Student: The target is a SirA family protein from Alphaproteobacteria, possibly a single domain of it: MAPDEEQFLDATSLKCPLPVLKAKKTLKMMQEGKTLRVISTDPGSVRDFTHFCETTGNKLIEAVEGDGIFTFRICKGVGV

The starting design is a 78-residue minibinder: SPPEEEVEKVEKALAFLDEEDIEELLKIGLRGSMEKIVEMAAKVLGDPEIVKRFKRLKKPKEVKEFFVEIKKKVKEKQ

Folding the sequences together gives this model.
């Protein structure tokens, strides 16, 4: 694991679809194969990130919930 | 009149959406999530009809123009 290479986005103050939009903008600046970790408190973000990754070619490698916080790990896909 | 803080939250959310973002959200199928922002805007504007207007829009160009209008109206409330 290489946490220093993982980008982090705190979206806990945002309501859907803003966490996905902010993640999209962050991913645009990242190299392919790098990972973005996003945290959110809006339960709608689970559906949004699942759908976003399925349709854009970014890989949702982790989606977990604990203590009202949803954590997503997204790998930037090729050509995204 | 709506609280100034709520107007500011909605304005910031809308300002975050540019035309490219709107096209992307439509392409990835997050129209339902976009409706949530429109509902927030309807509340601060006191205009529930804009939610119905949004639901009737079919073309990406119409959706982009709709958000240009709503961004302007919410900004004017500040």
């Amino acid at each position: 694991m290489a946490p220093d290479e993982e980008q982090f986005l705190d979206a806990t103050s945002l309501k859907c679809p803003l966490p996905v939009l902010k993640a999209k903008k962050t991913l645009k600046m990242m190299q392919e194969g790098k990972t973005l970790r996003v945290i959110s408190t809006d339960p709608g973000s689970v559906r949004d990130f699942t759908h976003f990754c399925e349709t854009t070619g970014n890989k949702l490698i982790e989606a977990v919930e604990g203590d009202g916080i949803f954590t997503f790990r997204i790998c930037k896909g090729v050509g995204v | 009149s709506p609280p100034e803080e709520e107007v500011e939250k909605v304005e910031k959310a809308l300002a975050f959406l540019d035309e490219e973002d709107i096209e992307e959200l439509l392409k990835i199928g997050l129209r339902g999530s976009m409706e949530k922002i429109v509902e927030m805007a309807a509340k601060v504007l006191g205009d529930p009809e804009i939610v119905k207007r949004f639901k009737r829009l079919k073309k990406p160009k119409e959706v982009k123009e709709f958000f240009v209008e709503i961004k302007k109206k919410v900004k004017e409330k500040q």

Where do they meet?

Tutor: The site combines a target loop, S13 to P17, with helical residues including L18, L21, K24, D48, H51 and F52. The binder's first helix lies against target L18, its second runs from target L21 toward F52, and its third covers target P17 and D48. All structures and binding effects here are computed, not measured. Each round is compared with the reference, the best design so far.

Student: What happens with A13Q and I37H?

Tutor: The pair ranks higher and becomes the reference. In helix 1, Q13 keeps alanine's contact with target L18 and adds hydrogen bonds to the target backbone at S13 and K15. In helix 3, H37 trades isoleucine's contact with target P17 for K15 and L18, and hydrogen-bonds to the backbone of target C16. Pairing with the loop's backbone probably helps, though neither replacement can take the credit alone.

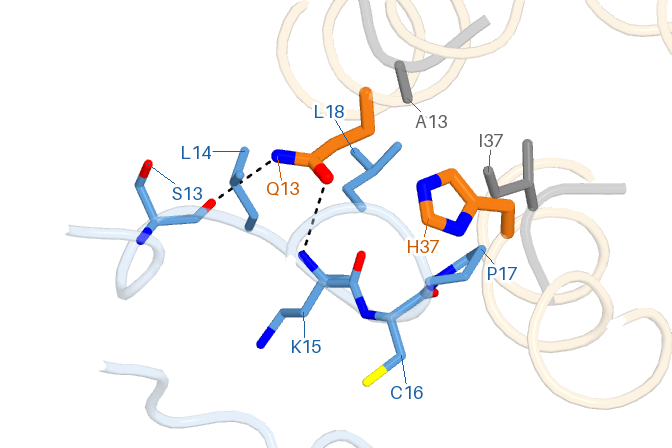
A13Q and I37H beside target S13 to L18, with old side chains gray, new ones orange and target residues blue. In every panel, a dashed line is a polar contact in that particular model; the text follows the consensus of the predictions, so the two can differ.

Student: And M34F?

Tutor: It is predicted to strengthen binding, so it is kept. Both side chains reach from helix 3 to target P17, but a flat aromatic ring may fit against proline better than flexible methionine does.

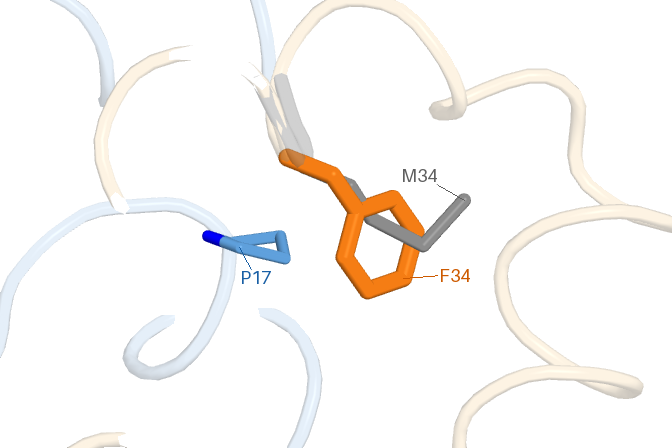
M34F beside target P17.

Student: What about F34K?

Tutor: It ranks far lower, and F34 stays. The calculation no longer places the binder reliably. Presumably a charged side chain is a poor cover for the nonpolar ring of target P17.

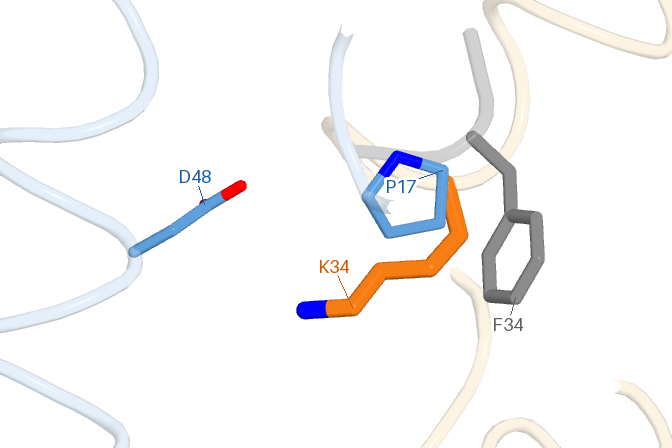
F34K with target P17 and D48.

Student: How do S33Y and F34L fare?

Tutor: They are strongly disfavored by the calculation and dropped. In the reference, binder S33 in helix 3 touches target P17 and hydrogen-bonds to target D48. Tyrosine may be too large there, but with two replacements and no dependable bound structure, that is a guess.

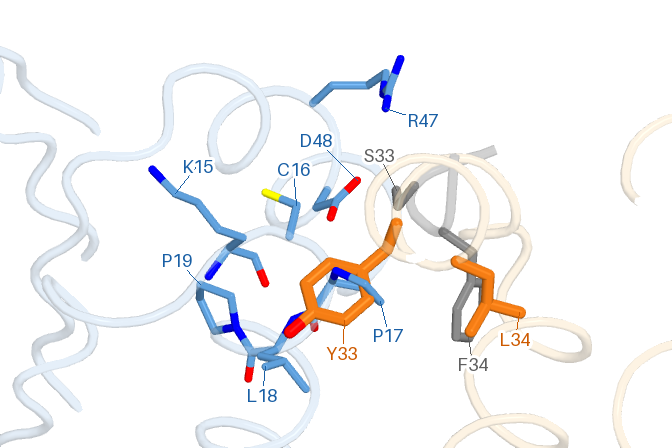
S33Y and F34L laid onto the reference pose, near target C16, P17, R47 and D48.

Student: What do G29S and L30H do?

Tutor: They are expected to hurt badly, so the reference stands. The binder's loop residue G29 only grazes target H51, while L30 nestles against target V20, D48 and H51. The variant has no convincing placement. Losing either glycine's backbone freedom or leucine's hydrophobic fit could be responsible.

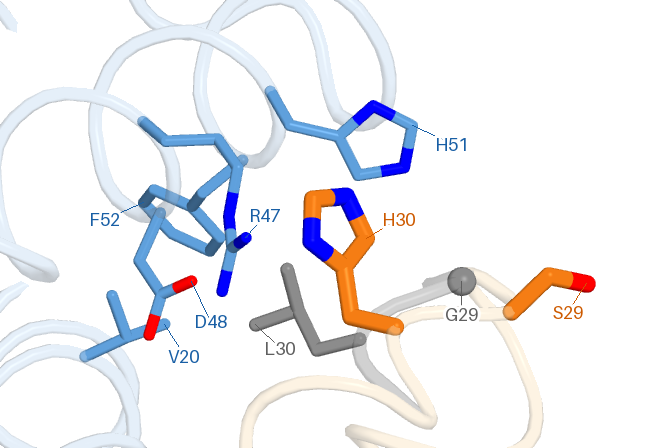
G29S and L30H overlaid on the reference pose, near target V20, D48 and H51.

Student: And Q13F?

Tutor: It is expected to reduce affinity sharply and is discarded. How the binder would sit becomes uncertain. Phenylalanine cannot make glutamine's hydrogen bonds to the target loop, and its bulk may also interfere.

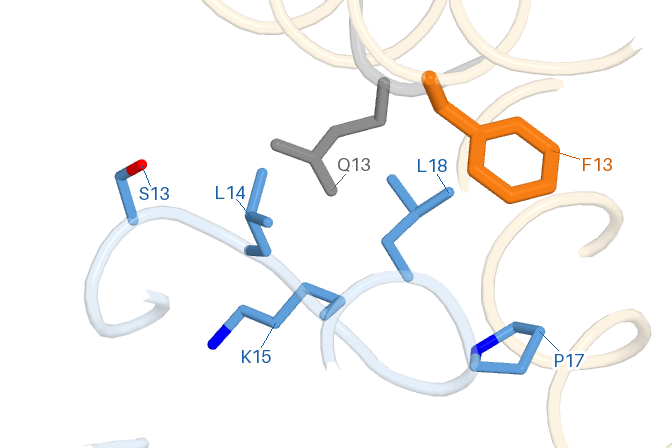
Q13F beside target S13, K15 and L18.

Student: Suppose Q13I, E24Y and H37D come together?

Tutor: That design ranks far lower and is set aside, with no trustworthy complex to inspect. It removes both side chains that bond to the target loop's backbone, plus the salt bridge from binder E24, in helix 2, to target K24. Any of these losses could matter.

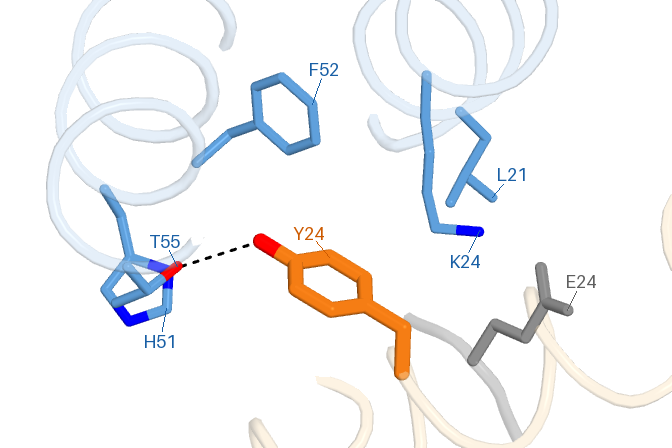
E24Y with target L21, K24 and T55.

Student: What about E24D with F34L?

Tutor: The ranking is about level, so the reference is unchanged. D24 preserves the salt bridge to target K24, and L34 still covers target P17, although helix 2 loses some packing elsewhere. Leucine thus seems tolerable, which points to S33Y as the likelier problem in the earlier pair.

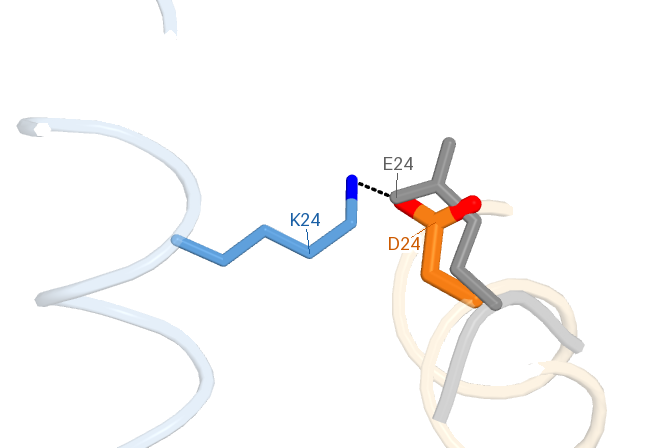
E24D beside target K24.

Student: And F16E, E19V and E24D?

Tutor: Predicted binding hardly changes, and none is kept. In helix 1, F16 lies against target L14, L18 and K22, whereas E16 forms a salt bridge with that lysine, perhaps offsetting the lost packing. Binder position 19 makes no lasting contact either way, and D24 again pairs with target K24.

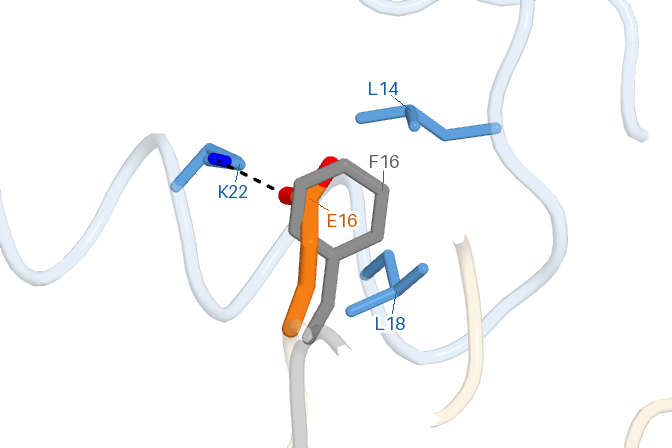
F16E with target L14, L18 and K22.

Student: What does M40D do?

Tutor: It is expected to enhance affinity and joins the reference. Methionine in helix 3 merely rests against target K15, while aspartate forms a salt bridge with it. Binder H37 also gains a hydrogen bond to that lysine's backbone, so the charge pairing may help settle the helix against the loop.

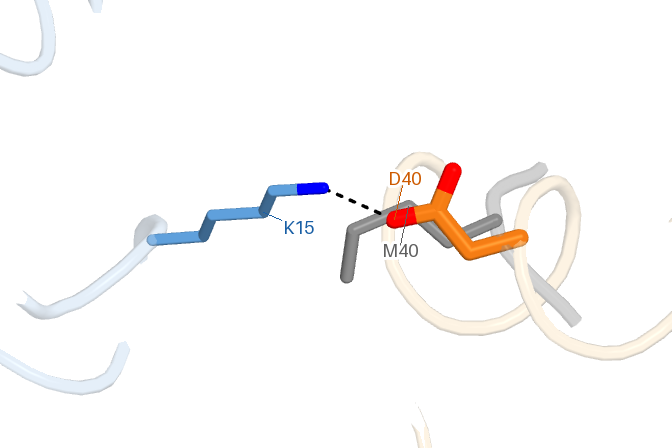
M40D beside target K15.

Student: How about L30F?

Tutor: It is predicted to weaken binding greatly, so L30 remains. Phenylalanine keeps contact with target V20, D48 and H51 and exchanges P17 for F52. Meanwhile binder I28 loses target K24 and T55, and binder S33 loses target C16. The larger ring seems to dislodge its neighbors.

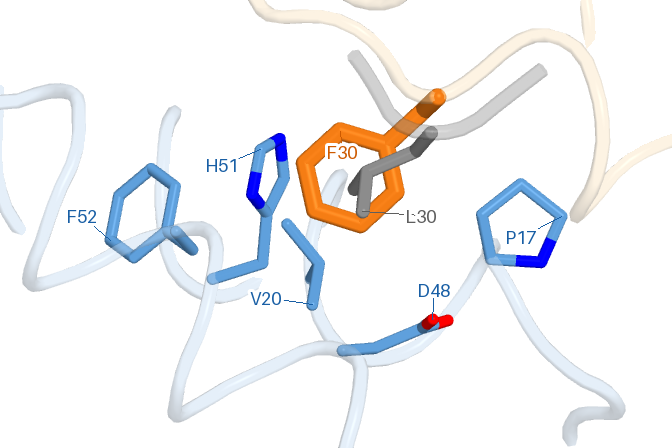
L30F among target P17, V20, D48, H51 and F52.

Student: What comes of K9E, F16M and G32A?

Tutor: The calculation favors them, and all three carry forward. M16 retains phenylalanine's contacts with target L14 and L18 but not K22. A32, in helix 3, now brushes target R47, and position 9, in helix 1, has no stable contact before or after. Binder Q13 and D40 gain packing against target L14 and K15 respectively, but the benefit cannot be assigned to one replacement.

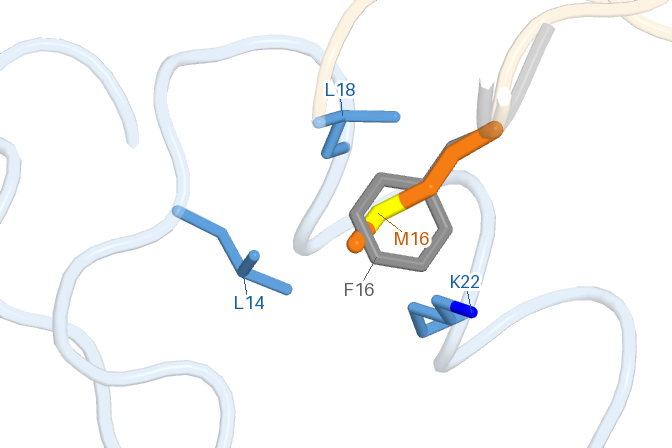
F16M with target L14, L18 and K22.

Student: And Q13L, S33N and F34V?

Tutor: Together they rank far lower and are rejected, with no clear binding arrangement predicted. Leucine cannot reproduce glutamine's bonds to the target loop, asparagine needs more room than serine beside target D48, and valine offers target P17 less surface. Their effects cannot be separated.

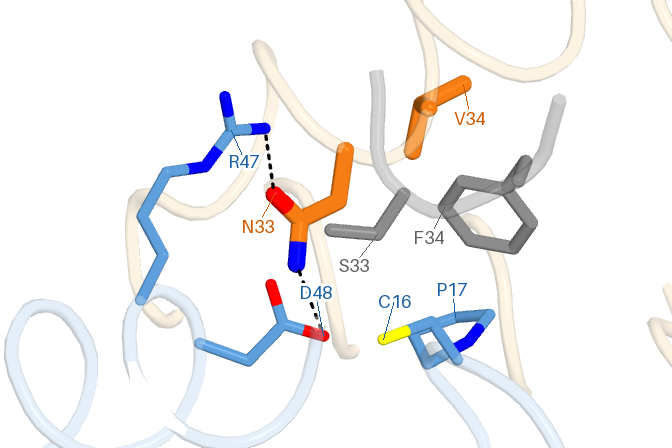
S33N and F34V near target C16, P17, R47 and D48.

Student: What about E8R and D18S?

Tutor: These are expected to help and enter the reference. Neither position 8 in helix 1 nor position 18 in the following loop touches the target consistently, before or after. The contacts do not explain the gain.

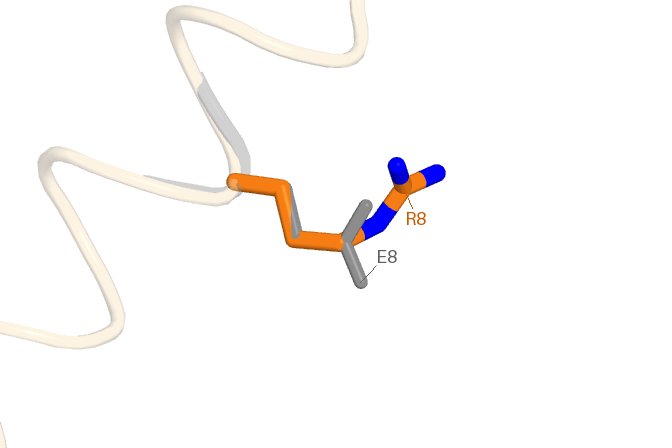
E8R, with no target residue close enough to draw.

Student: How do L30Y and H37P fare?

Tutor: They are heavily disfavored and left behind. Y30 adds hydrogen bonds to the target backbone at D48 and F52, but P37 touches only target P17, giving up histidine's bonds to the loop. Proline may distort helix 3. Binder I28 also loses target K24, as it does with L30F, again suggesting crowding by an aromatic ring.

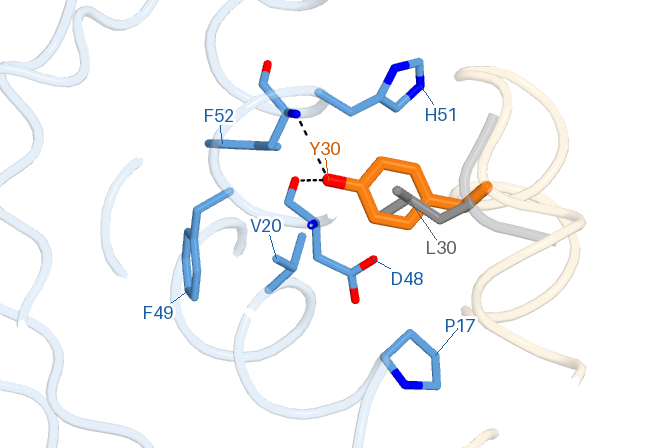
L30Y among target V20, D48, H51 and F52.

Student: And I28S?

Tutor: Predicted affinity falls steeply, so I28 is retained. From helix 2, isoleucine contacts target K24, F52, T55 and T56, while its backbone hydrogen-bonds to target H51. Serine makes only a hydrogen bond to target K24, and binder M16 and L30 lose contacts too. That bond apparently cannot substitute for broad nonpolar packing.

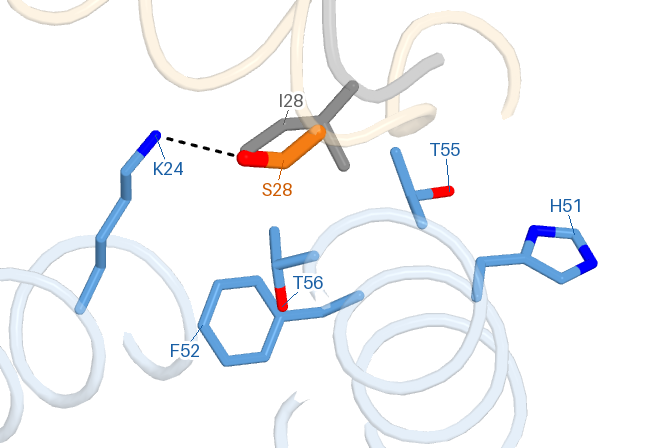
I28S with target K24, H51, F52, T55 and T56.

Student: What happens with Q13L and S33I?

Tutor: The pair is expected to hurt severely and is not adopted. The binder's position becomes unreliable, plausibly because neither new side chain can hydrogen-bond, releasing both the target loop and target D48.

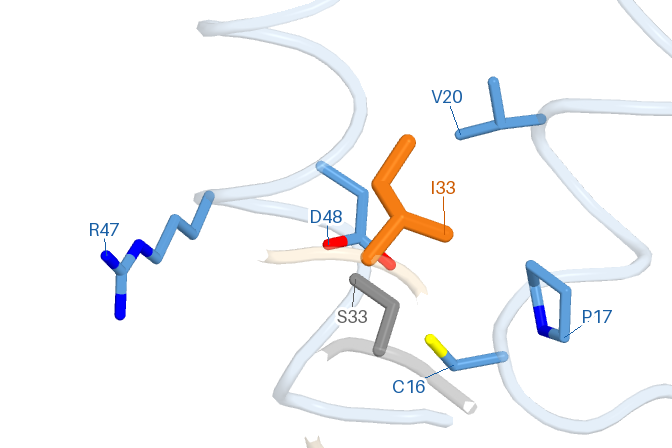
S33I near target C16, P17, V20, R47 and D48.

Student: And S33I alone?

Tutor: It ranks lower, though less drastically, and S33 stays. Isoleucine still touches target C16 and P17, but packs against target D48 without serine's hydrogen bond. Helix 1 gains contacts with target K15 while binder M16 loses its own. The milder penalty suggests that Q13L adds to the damage in the previous round.

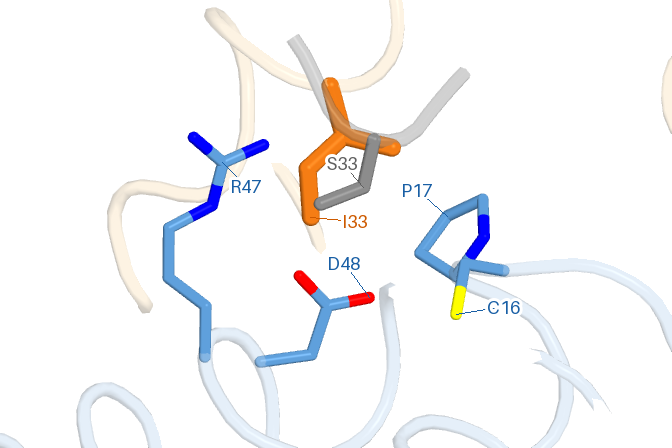
S33I beside target C16, P17, R47 and D48.

Student: Which design is best overall?

Tutor: The one carrying E8R, K9E, A13Q, F16M, D18S, G32A, M34F, I37H and M40D. It ranks far higher than the start, and its interface is predicted with confidence: SPPEEEVREVEKQLAMLSEEDIEELLKIGLRASFEKHVEDAAKVLGDPEIVKRFKRLKKPKEVKEFFVEIKKKVKEKQ

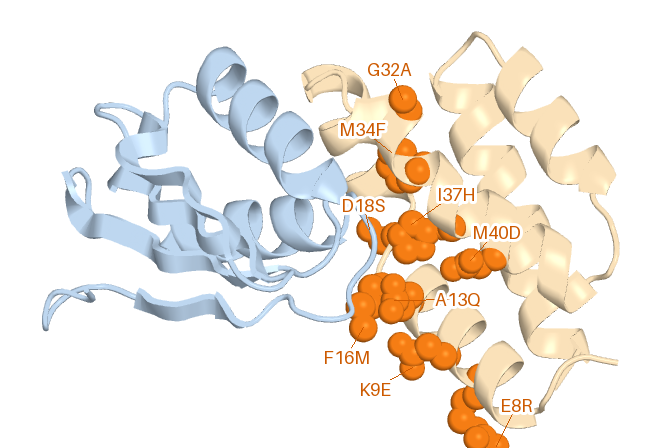
The final complex, with the target pale blue, the binder pale orange and side chains that differ from the start as orange spheres.

Student: So what does this target want from a binder?

Tutor: The predictions favor polar side chains that bond to its loop backbone, as binder Q13 and H37 do, with an acid at position 40 facing target K15. They favor a small hydrogen-bond donor, S33, beside target D48, and a hydrophobic cover for target P17 at position 34, where phenylalanine does well and leucine seems acceptable. Against the target helix bearing H51 and F52, they prefer aliphatic I28 and L30. Binder position 16 appears more forgiving, and either acid at 24 can pair with target K24.

The calculations argue against lysine at 34, serine at 28, aromatic rings at 30, and bulky nonpolar side chains at 13 or 33. Designs that replace H37 also rank poorly, although each carries other replacements too.